Shaping a helical minibinder against a CARD domain

The surface our binder covers is mostly helical and rich in acidic side chains, with exposed tyrosines and a leucine among the charges. It belongs to a CARD domain-containing protein from Strepsirrhini, and the binder, 93 residues long, lays two helices across it.

Here is the target: MSNKILRKKRNLFIHSVGEGTINALLDDLLEDEVISQEEMYKVKYENSTVMDKARALIDFIIGKGPRASQKFIKHLCEEDPELASKLCLHLGKIGRSQIIFL

And here is the starting binder: MERLLRARRRILDARFAVIYHHMKHYRTLYNNLAREVQRQGHATPRQEFLLRYYRRQYFHYKRIAKVLEKEMRPYLRFARQWRRRQRRRQQQQ

Here is the predicted structure of the unmutated complex.
Amino acid sequence: MSNKILRKKRNLFIHSVGEGTINALLDDLLEDEVISQEEMYKVKYENSTVMDKARALIDFIIGKGPRASQKFIKHLCEEDPELASKLCLHLGKIGRSQIIFL
Amino acid sequence: MERLLRARRRILDARFAVIYHHMKHYRTLYNNLAREVQRQGHATPRQEFLLRYYRRQYFHYKRIAKVLEKEMRPYLRFARQWRRRQRRRQQQQ
């Protein structure tokens, strides 16, 4: 499911993502309660390079399972559409409705 | 208005950073001792006491951290809304 998709895209994400996108994703995931502020601090302050932060973040999300991974993909598509496109990641089909269900 | 919200966020971040330092300290002490006990295959009474003490300290600060985390959420919401508004404006050009 979504965590398997992220596993396939893991290395390209790590080598392509910028720190600005990482910080935006962390804020989004914290707001949605996917991660705790303690986990956010681990990513930001226990990893020195941008690539190490990216690695810690995506590995945290993959380890949390498919729902966390789905929220990660959603936020990545919203925060960095160009990177999402490069990774071939897209928001799940909204279905036949113009309404986005929460 | 944005500057005031960013300033308040920085204050909350600073408060959380102090609490995080204590959490990391006791987490590290706990994990180091737990690994030693695992290698030994048993824990001495002193080691058992220290594991309980470090764990209690970690969770004490974690409870405080959770209160601060809750206080942060309105500022995270504002920051998300601001980023999405700016992105939509750029896409309309």

Every structure and binding outcome you will meet comes from computation, and none from measurement. Each mutant is built from and compared with the best design so far, which we call the reference. Mutations are always in the binder, and the residues they touch are always the target's.

Mutant 1. We begin with Glu69Arg and Arg83Met, both on the second helix. Glu69 rests against Leu30, Ser36 and Gln37 and hydrogen-bonds to the Gln37 backbone, while Arg83 touches Ala24 and forms salt bridges with Asp28 and Glu79. Given these mutations, the model expects greatly diminished binding. It cannot place the mutant reliably, so we have no new contacts to inspect. Methionine cannot form salt bridges, and arginine may fit poorly at 69, but either could be responsible.

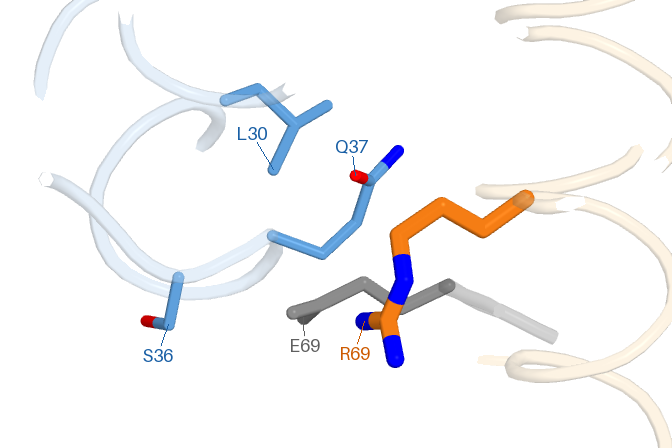
Glu69Arg near the target's Leu30, Ser36 and Gln37, with the old side chain gray, the new one orange and target residues blue. The close-ups each come from a single predicted structure, whose polar contacts are dashed; the description keeps to bonds found in a majority of the models.

Mutant 2. Next come Asp13Glu, Phe16Tyr and Tyr58Ala. On the first helix, Asp13 hydrogen-bonds through its backbone to Tyr41, and Phe16 lies against Gln37 and Tyr41. Tyr58, on the second, touches and hydrogen-bonds to Glu38. Built from the reference, this mutant is predicted to be much the weaker binder. Glu13 gains a salt bridge to Lys44, but Tyr16 keeps only Gln37 and Ala58 loses contact. The new ion pair apparently cannot repay the lost aromatic contacts.

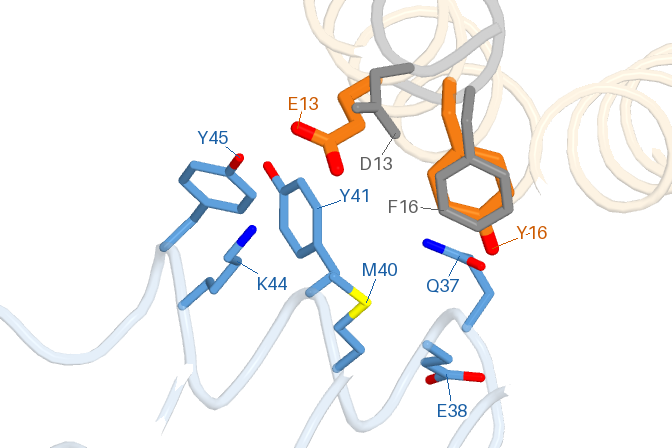
Phe16Tyr and Asp13Glu, with the target's Gln37, Glu38, Tyr41 and Lys44 among the residues drawn.

Mutant 3. Now take Arg73His, Arg77Phe and Arg83Tyr. These arginines pair with Glu33, with Glu31, and with Asp28 and Glu79, respectively. Should the binder carry all three mutations, its predicted affinity falls sharply. No trustworthy arrangement emerges. Removing three positive charges opposite an acidic surface is a plausible cause, though we cannot divide the cost among them.

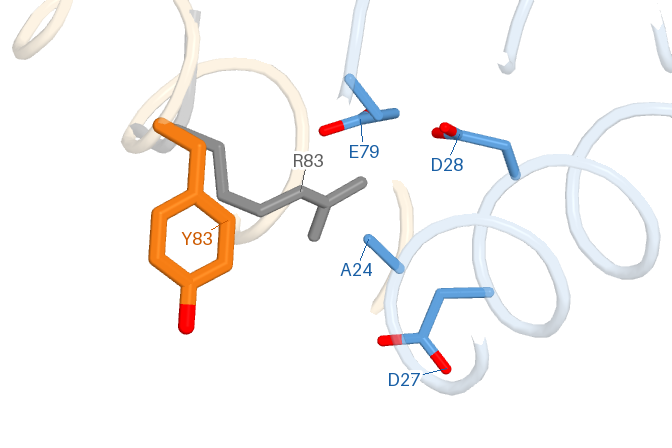
Arg83Tyr laid onto the earlier design's pose, beside the target's Ala24, Asp27, Asp28 and Glu79.

Mutant 4. This one combines Phe16Tyr, Phe49Tyr and Arg83His. Phe16 sits on Gln37 and Tyr41, Phe49 has no lasting target contact, and Arg83 bridges Asp28 and Glu79. The takeaway is that modelled binding deteriorates badly. The model is unsure where the binder goes. Histidine is shorter than arginine and mostly neutral, so I suspect lost salt bridges, without being able to clear the two tyrosines.

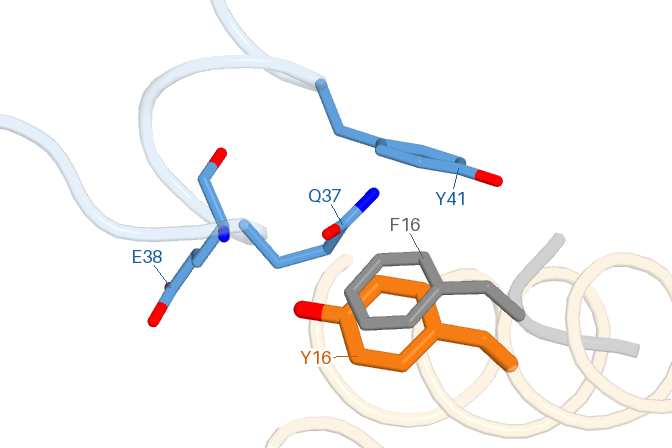
Phe16Tyr with the target's Gln37, Glu38 and Tyr41.

Mutant 5. Consider Tyr20Trp and Phe59Asp. Tyr20, on the first helix, leans on Glu38 and Tyr41 and hydrogen-bonds to Glu46. Phe59 has no regular partner on the target. The predicted effect is favorable for binding, and this becomes the reference. Trp20 gives up the hydrogen bond but lies against all three residues, while Asp59 stays out of contact. The broader ring may cover this patch better, although an indirect effect from position 59 is also possible.

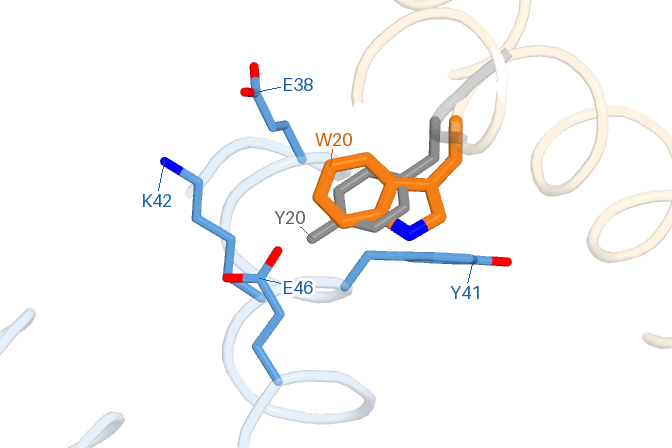
Tyr20Trp among the target's Glu38, Tyr41, Lys42 and Glu46.

Mutant 6. Here we have Met23Arg, Glu69Met and Arg83Gly. Met23 touches Glu38, Glu69 holds the Gln37 backbone beside Leu30 and Ser36, and Arg83 still pairs with Asp28 and Glu79. With these, the model expects far poorer binding. It settles on no convincing complex. Methionine lacks the polar tip of Glu69, and glycine removes a charge while tending to loosen helices, so any attraction between Arg23 and the target's Glu38 is probably outweighed.

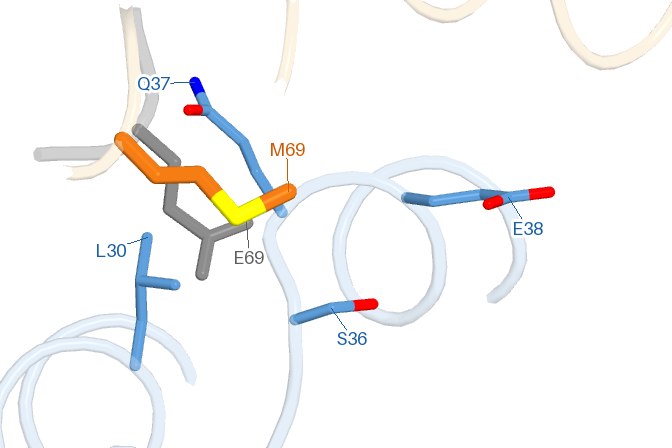
Glu69Met laid onto the earlier design's pose, with the target's Leu30, Ser36, Gln37 and Glu38.

Mutant 7. We turn to Phe16Tyr, Trp20Tyr and Asn32Asp. Phe16 contacts Gln37 and Tyr41, Trp20 covers Glu38, Tyr41 and Glu46, and Asn32 has no stable contact. Against the reference, this is a far weaker binder in the prediction. Its position on the target is uncertain, leaving no contacts to explain the drop. Extra negative charge facing an acidic partner is one possibility.

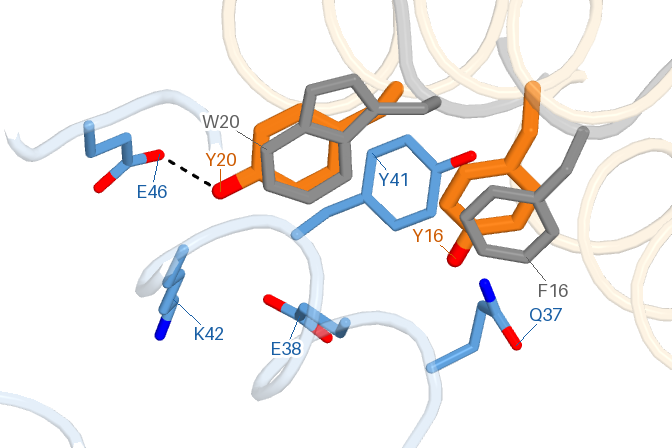
Trp20Tyr and Phe16Tyr with the target's Gln37, Glu38, Tyr41, Lys42 and Glu46.

Mutant 8. Take Phe16Tyr and Trp20Tyr again, now with Ala65Gly. The old rings share Tyr41 as before, and Ala65 has no steady partner. With this trio, predicted affinity rises, and we carry all three forward. Tyr16 keeps the contacts of phenylalanine and adds a hydrogen bond to the Glu38 backbone, Tyr20 recovers its bond to Glu46, and the binder's Arg27 regains a salt bridge to Glu38. These polar contacts may help. Yet only binder positions 32 and 65 separate this mutant from the last, and neither is seen engaging the target, so contacts alone do not explain the contrast.

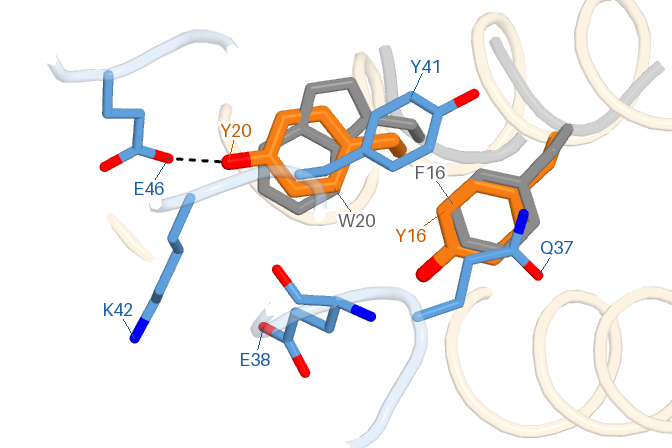
Trp20Tyr and Phe16Tyr beside the target's Gln37, Glu38, Tyr41, Lys42 and Glu46.

Mutant 9. Now we try Tyr16Gln, Arg73Lys and Arg84Lys. Tyr16 engages Gln37, Glu38 and Tyr41, and Arg73 pairs with Glu33. Arg84 forms salt bridges with Asp28, Glu78 and Glu79 and hydrogen-bonds to His75. The upshot is a steep decline in computed binding. Gln16 retains only Tyr41, Lys73 keeps its salt bridge, and Lys84 loses its hold. Charge alone seems insufficient at 84, where arginine's broad guanidinium group can serve several partners.

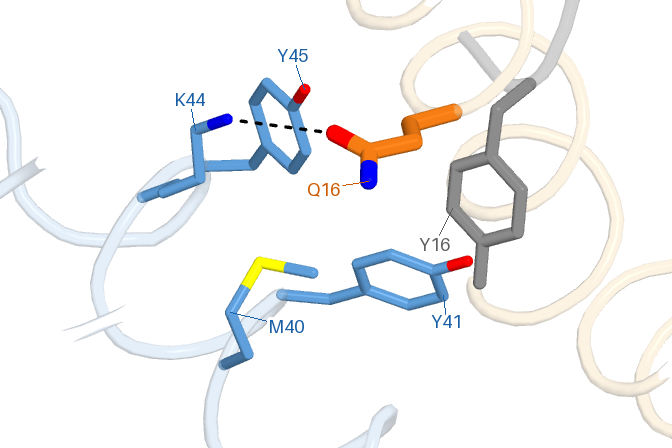
Tyr16Gln, with the old binder laid onto the new pose, near the target's Met40, Tyr41, Lys44 and Tyr45.

Mutant 10. The mutations are Asp13Asn, Arg77Gln and Arg84Met. Asp13 makes its backbone bond to Tyr41, Arg77 pairs with Glu31, and Arg84 reaches the acidic cluster near His75. The modelled effect is strongly unfavorable. Asn13 preserves the backbone bond, Gln77 trades its salt bridge for a hydrogen bond, and Met84 only grazes Glu78 and Glu79. Losing two charged partners for the target's acids is the likeliest explanation.

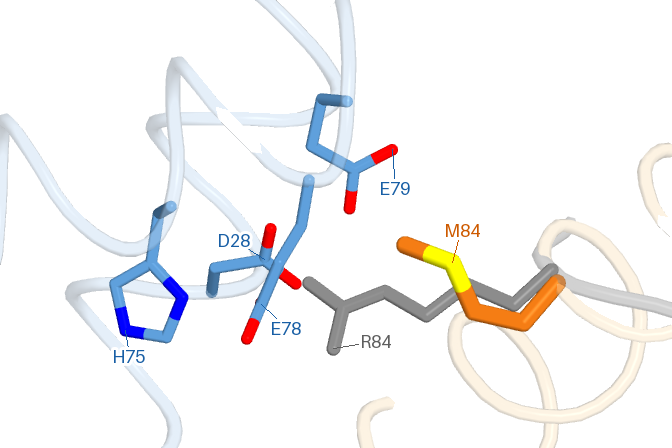
Arg84Met with the target's Asp28, His75, Glu78 and Glu79.

Mutant 11. Look next at Tyr58Gly, Leu76Thr and Arg84Asn. Tyr58 bonds to Glu38, Leu76 nestles against Asp27, Leu30 and Glu31, and Arg84 holds its three acids and His75. Given these, the model expects heavily diminished binding. Gly58 and Asn84 fall out of contact, and Thr76 touches only Asp27. All three replacements are smaller, and probably leave gaps, including one over the target's hydrophobic Leu30.

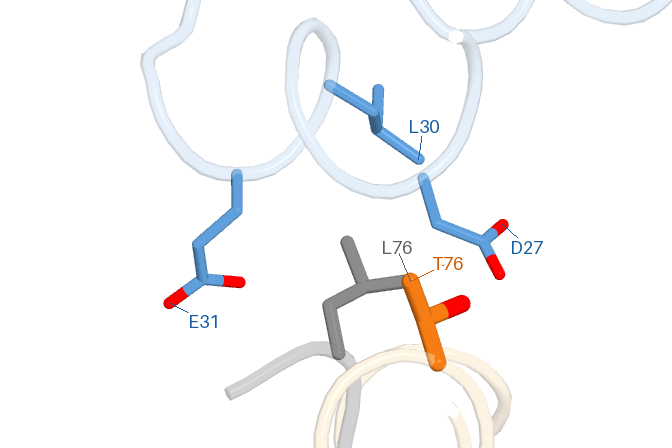
Leu76Thr facing the target's Asp27, Leu30 and Glu31.

Mutant 12. This set is Lys24Tyr, Arg80Leu and Arg87Gln. Lys24 rests on Glu46. Arg80 forms salt bridges with Asp28, Glu31 and Asp32 and bonds to the Asp28 backbone, while Arg87 bonds to the backbones of Glu78 and Glu79. The mutant comes out as much the weaker predicted binder. Tyr24 still touches Glu46, but Leu80 merely lies against Asp27 and Glu31, and Gln87 just brushes Glu79. A hydrocarbon among carboxylates leaves their charges unanswered, which likely contributes.

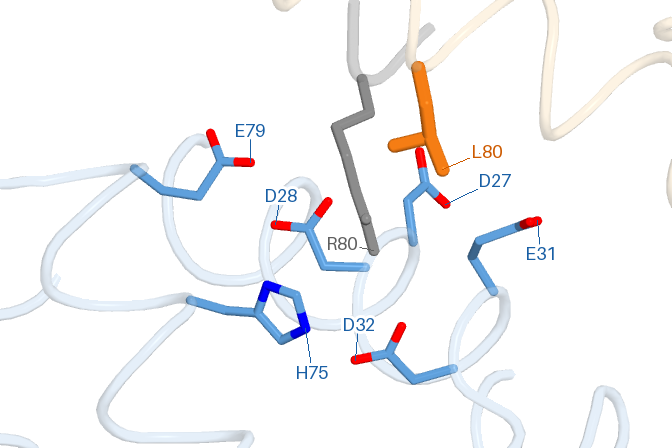
Arg80Leu with nearby target residues, including Asp27, Asp28, Glu31 and Asp32.

Mutant 13. Here Lys24Tyr joins Tyr58Asn and Arg77Asn. The old residues meet Glu46, Glu38 and Glu31, respectively. Should the binder carry these, its computed affinity drops a long way. Tyr24 stays on Glu46, Asn77 touches Glu31 without a salt bridge, and Asn58 no longer reaches the target. The binder's Tyr20, Met23 and Arg27 also lose contacts with Glu38, suggesting that the whole grip around that glutamate loosens.

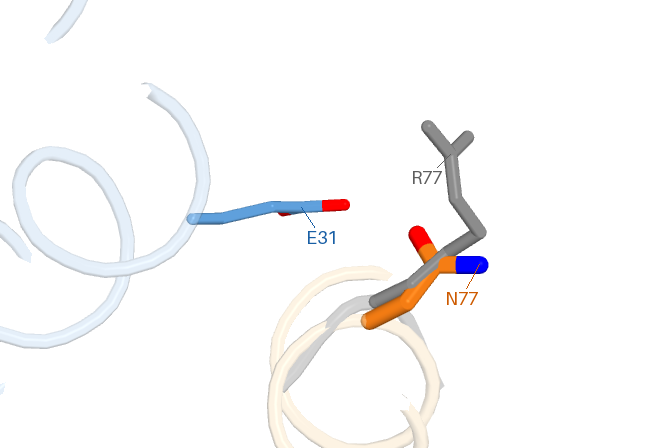
Arg77Asn opposite the target's Glu31.

Mutant 14. We come to Ala17Ile, Arg83Glu and Arg87Glu. Ala17 skims Tyr41, Arg83 pairs with Asp27, Asp28 and Glu79, and Arg87 holds the backbones of Glu78 and Glu79. The takeaway is that predicted binding deteriorates severely. Ile17 does settle against Tyr41, but neither glutamate maintains contact. Repulsion from the target's acids probably overwhelms whatever the isoleucine offers.

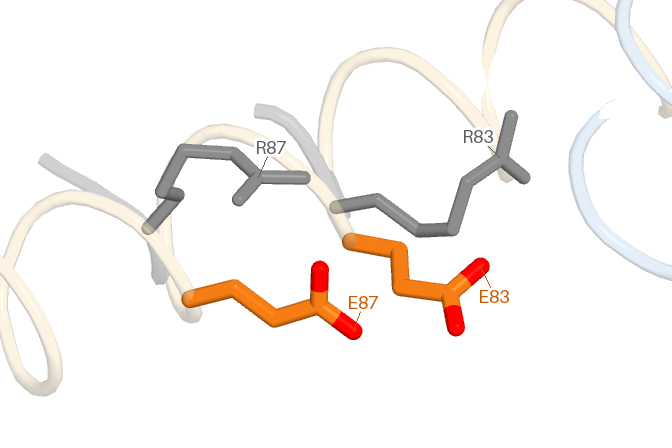
Arg83Glu and Arg87Glu, with the old binder laid onto the new pose and no target residue close enough to draw.

Mutant 15. Now for Arg9His, Tyr16Leu and Arg35Gln, all on the first helix. Arg9 pairs with Asp27, Tyr16 lies on Gln37 and Tyr41 while bonding to the Glu38 backbone, and Arg35 has no persistent contact. The computed effect is highly unfavorable. The model offers no dependable placement. Leucine has neither ring nor hydroxyl, and two positive charges disappear too, so several causes are plausible.

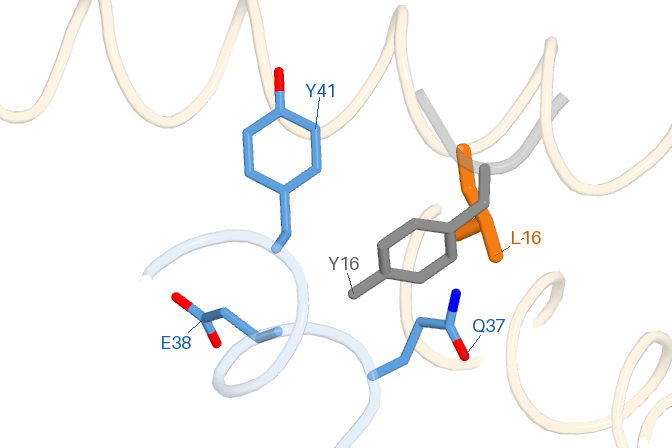
Tyr16Leu with the target's Gln37, Glu38 and Tyr41.

Mutant 16. Consider Asp13Leu, Tyr16Leu and Arg77Lys. Asp13 and Tyr16 both engage Tyr41, with Tyr16 also reaching Gln37 and Glu38, and Arg77 pairs with Glu31. Here the model expects greatly reduced binding. Again the complex is too uncertain to read. Both mutants with Leu16 fare badly, which hints that hydrophobic bulk cannot replace tyrosine there, though neither isolates it.

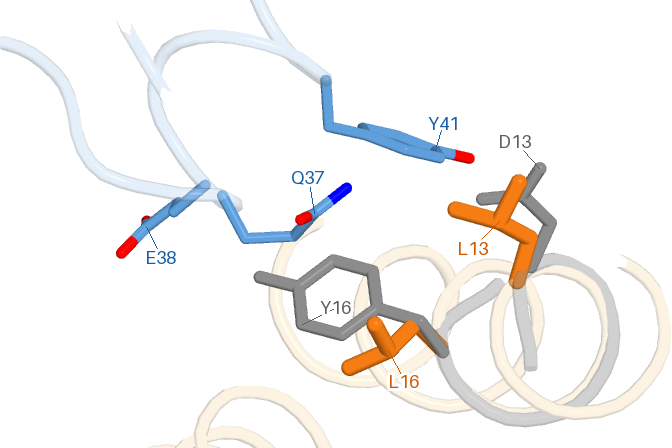
Tyr16Leu and Asp13Leu near the target's Gln37, Glu38 and Tyr41.

Mutant 17. Take Ala17Trp, Val18Pro and Arg73Tyr. Ala17 scarcely reaches Tyr41, Val18 has no regular contact, and Arg73 forms a salt bridge with Glu33. Built from the reference, this is predicted to be the stronger binder, and it takes over. Trp17 spreads across Tyr41 and Tyr45, Tyr73 lies against Glu31 and Glu33, and the binder's Met72 now touches Leu30. Wider packing plausibly outweighs the lost salt bridge. Pro18 makes no contact, and since proline usually disturbs helices, we should not assume it helps.

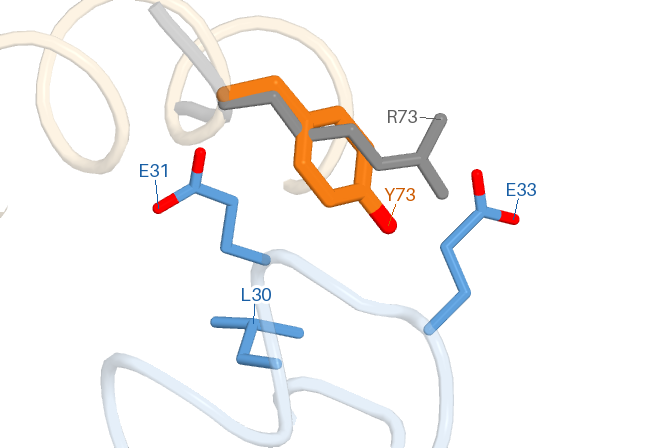
Arg73Tyr with the target's Leu30, Glu31 and Glu33.

Mutant 17 is the best design overall, with a confidently modelled interface and far better predicted binding than the start. It carries Phe16Tyr, Ala17Trp, Val18Pro, Phe59Asp, Ala65Gly and Arg73Tyr, with position 20 back at tyrosine.

Its sequence is: MERLLRARRRILDARYWPIYHHMKHYRTLYNNLAREVQRQGHATPRQEFLLRYYRRQYDHYKRIGKVLEKEMYPYLRFARQWRRRQRRRQQQQ

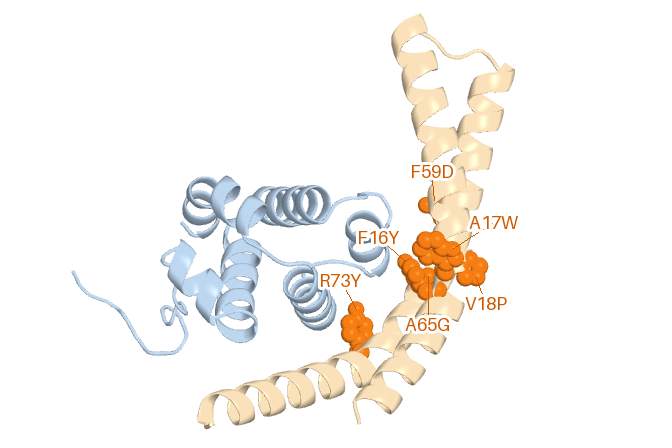
The whole final complex, target pale blue and binder pale orange, with side chains that differ from the start as orange spheres.

So what does this target want? Bearing in mind that no mutation was tested alone, the predictions favor an aromatic cluster at binder positions 16, 17 and 20 around the target's Tyr41 and Tyr45, with tyrosine hydroxyls bonding to the Glu38 backbone and to Glu46. They favor keeping the binder's Tyr58 on Glu38, Glu69 at the Gln37 backbone and Leu76 over Leu30. They also favor arginines at 80, 83, 84 and 87, facing the acids from Asp28 to Asp32 and at Glu78 and Glu79, while binder Arg9 and Arg27 supply further salt bridges.

Not every charge is required, since tyrosine serves at 73 in the best design. What the predictions discourage is neutralizing or reversing the arginines at 80 to 87, assuming lysine can stand in at 84, shrinking the side chains at 58 and 76, or giving up the ring at 16.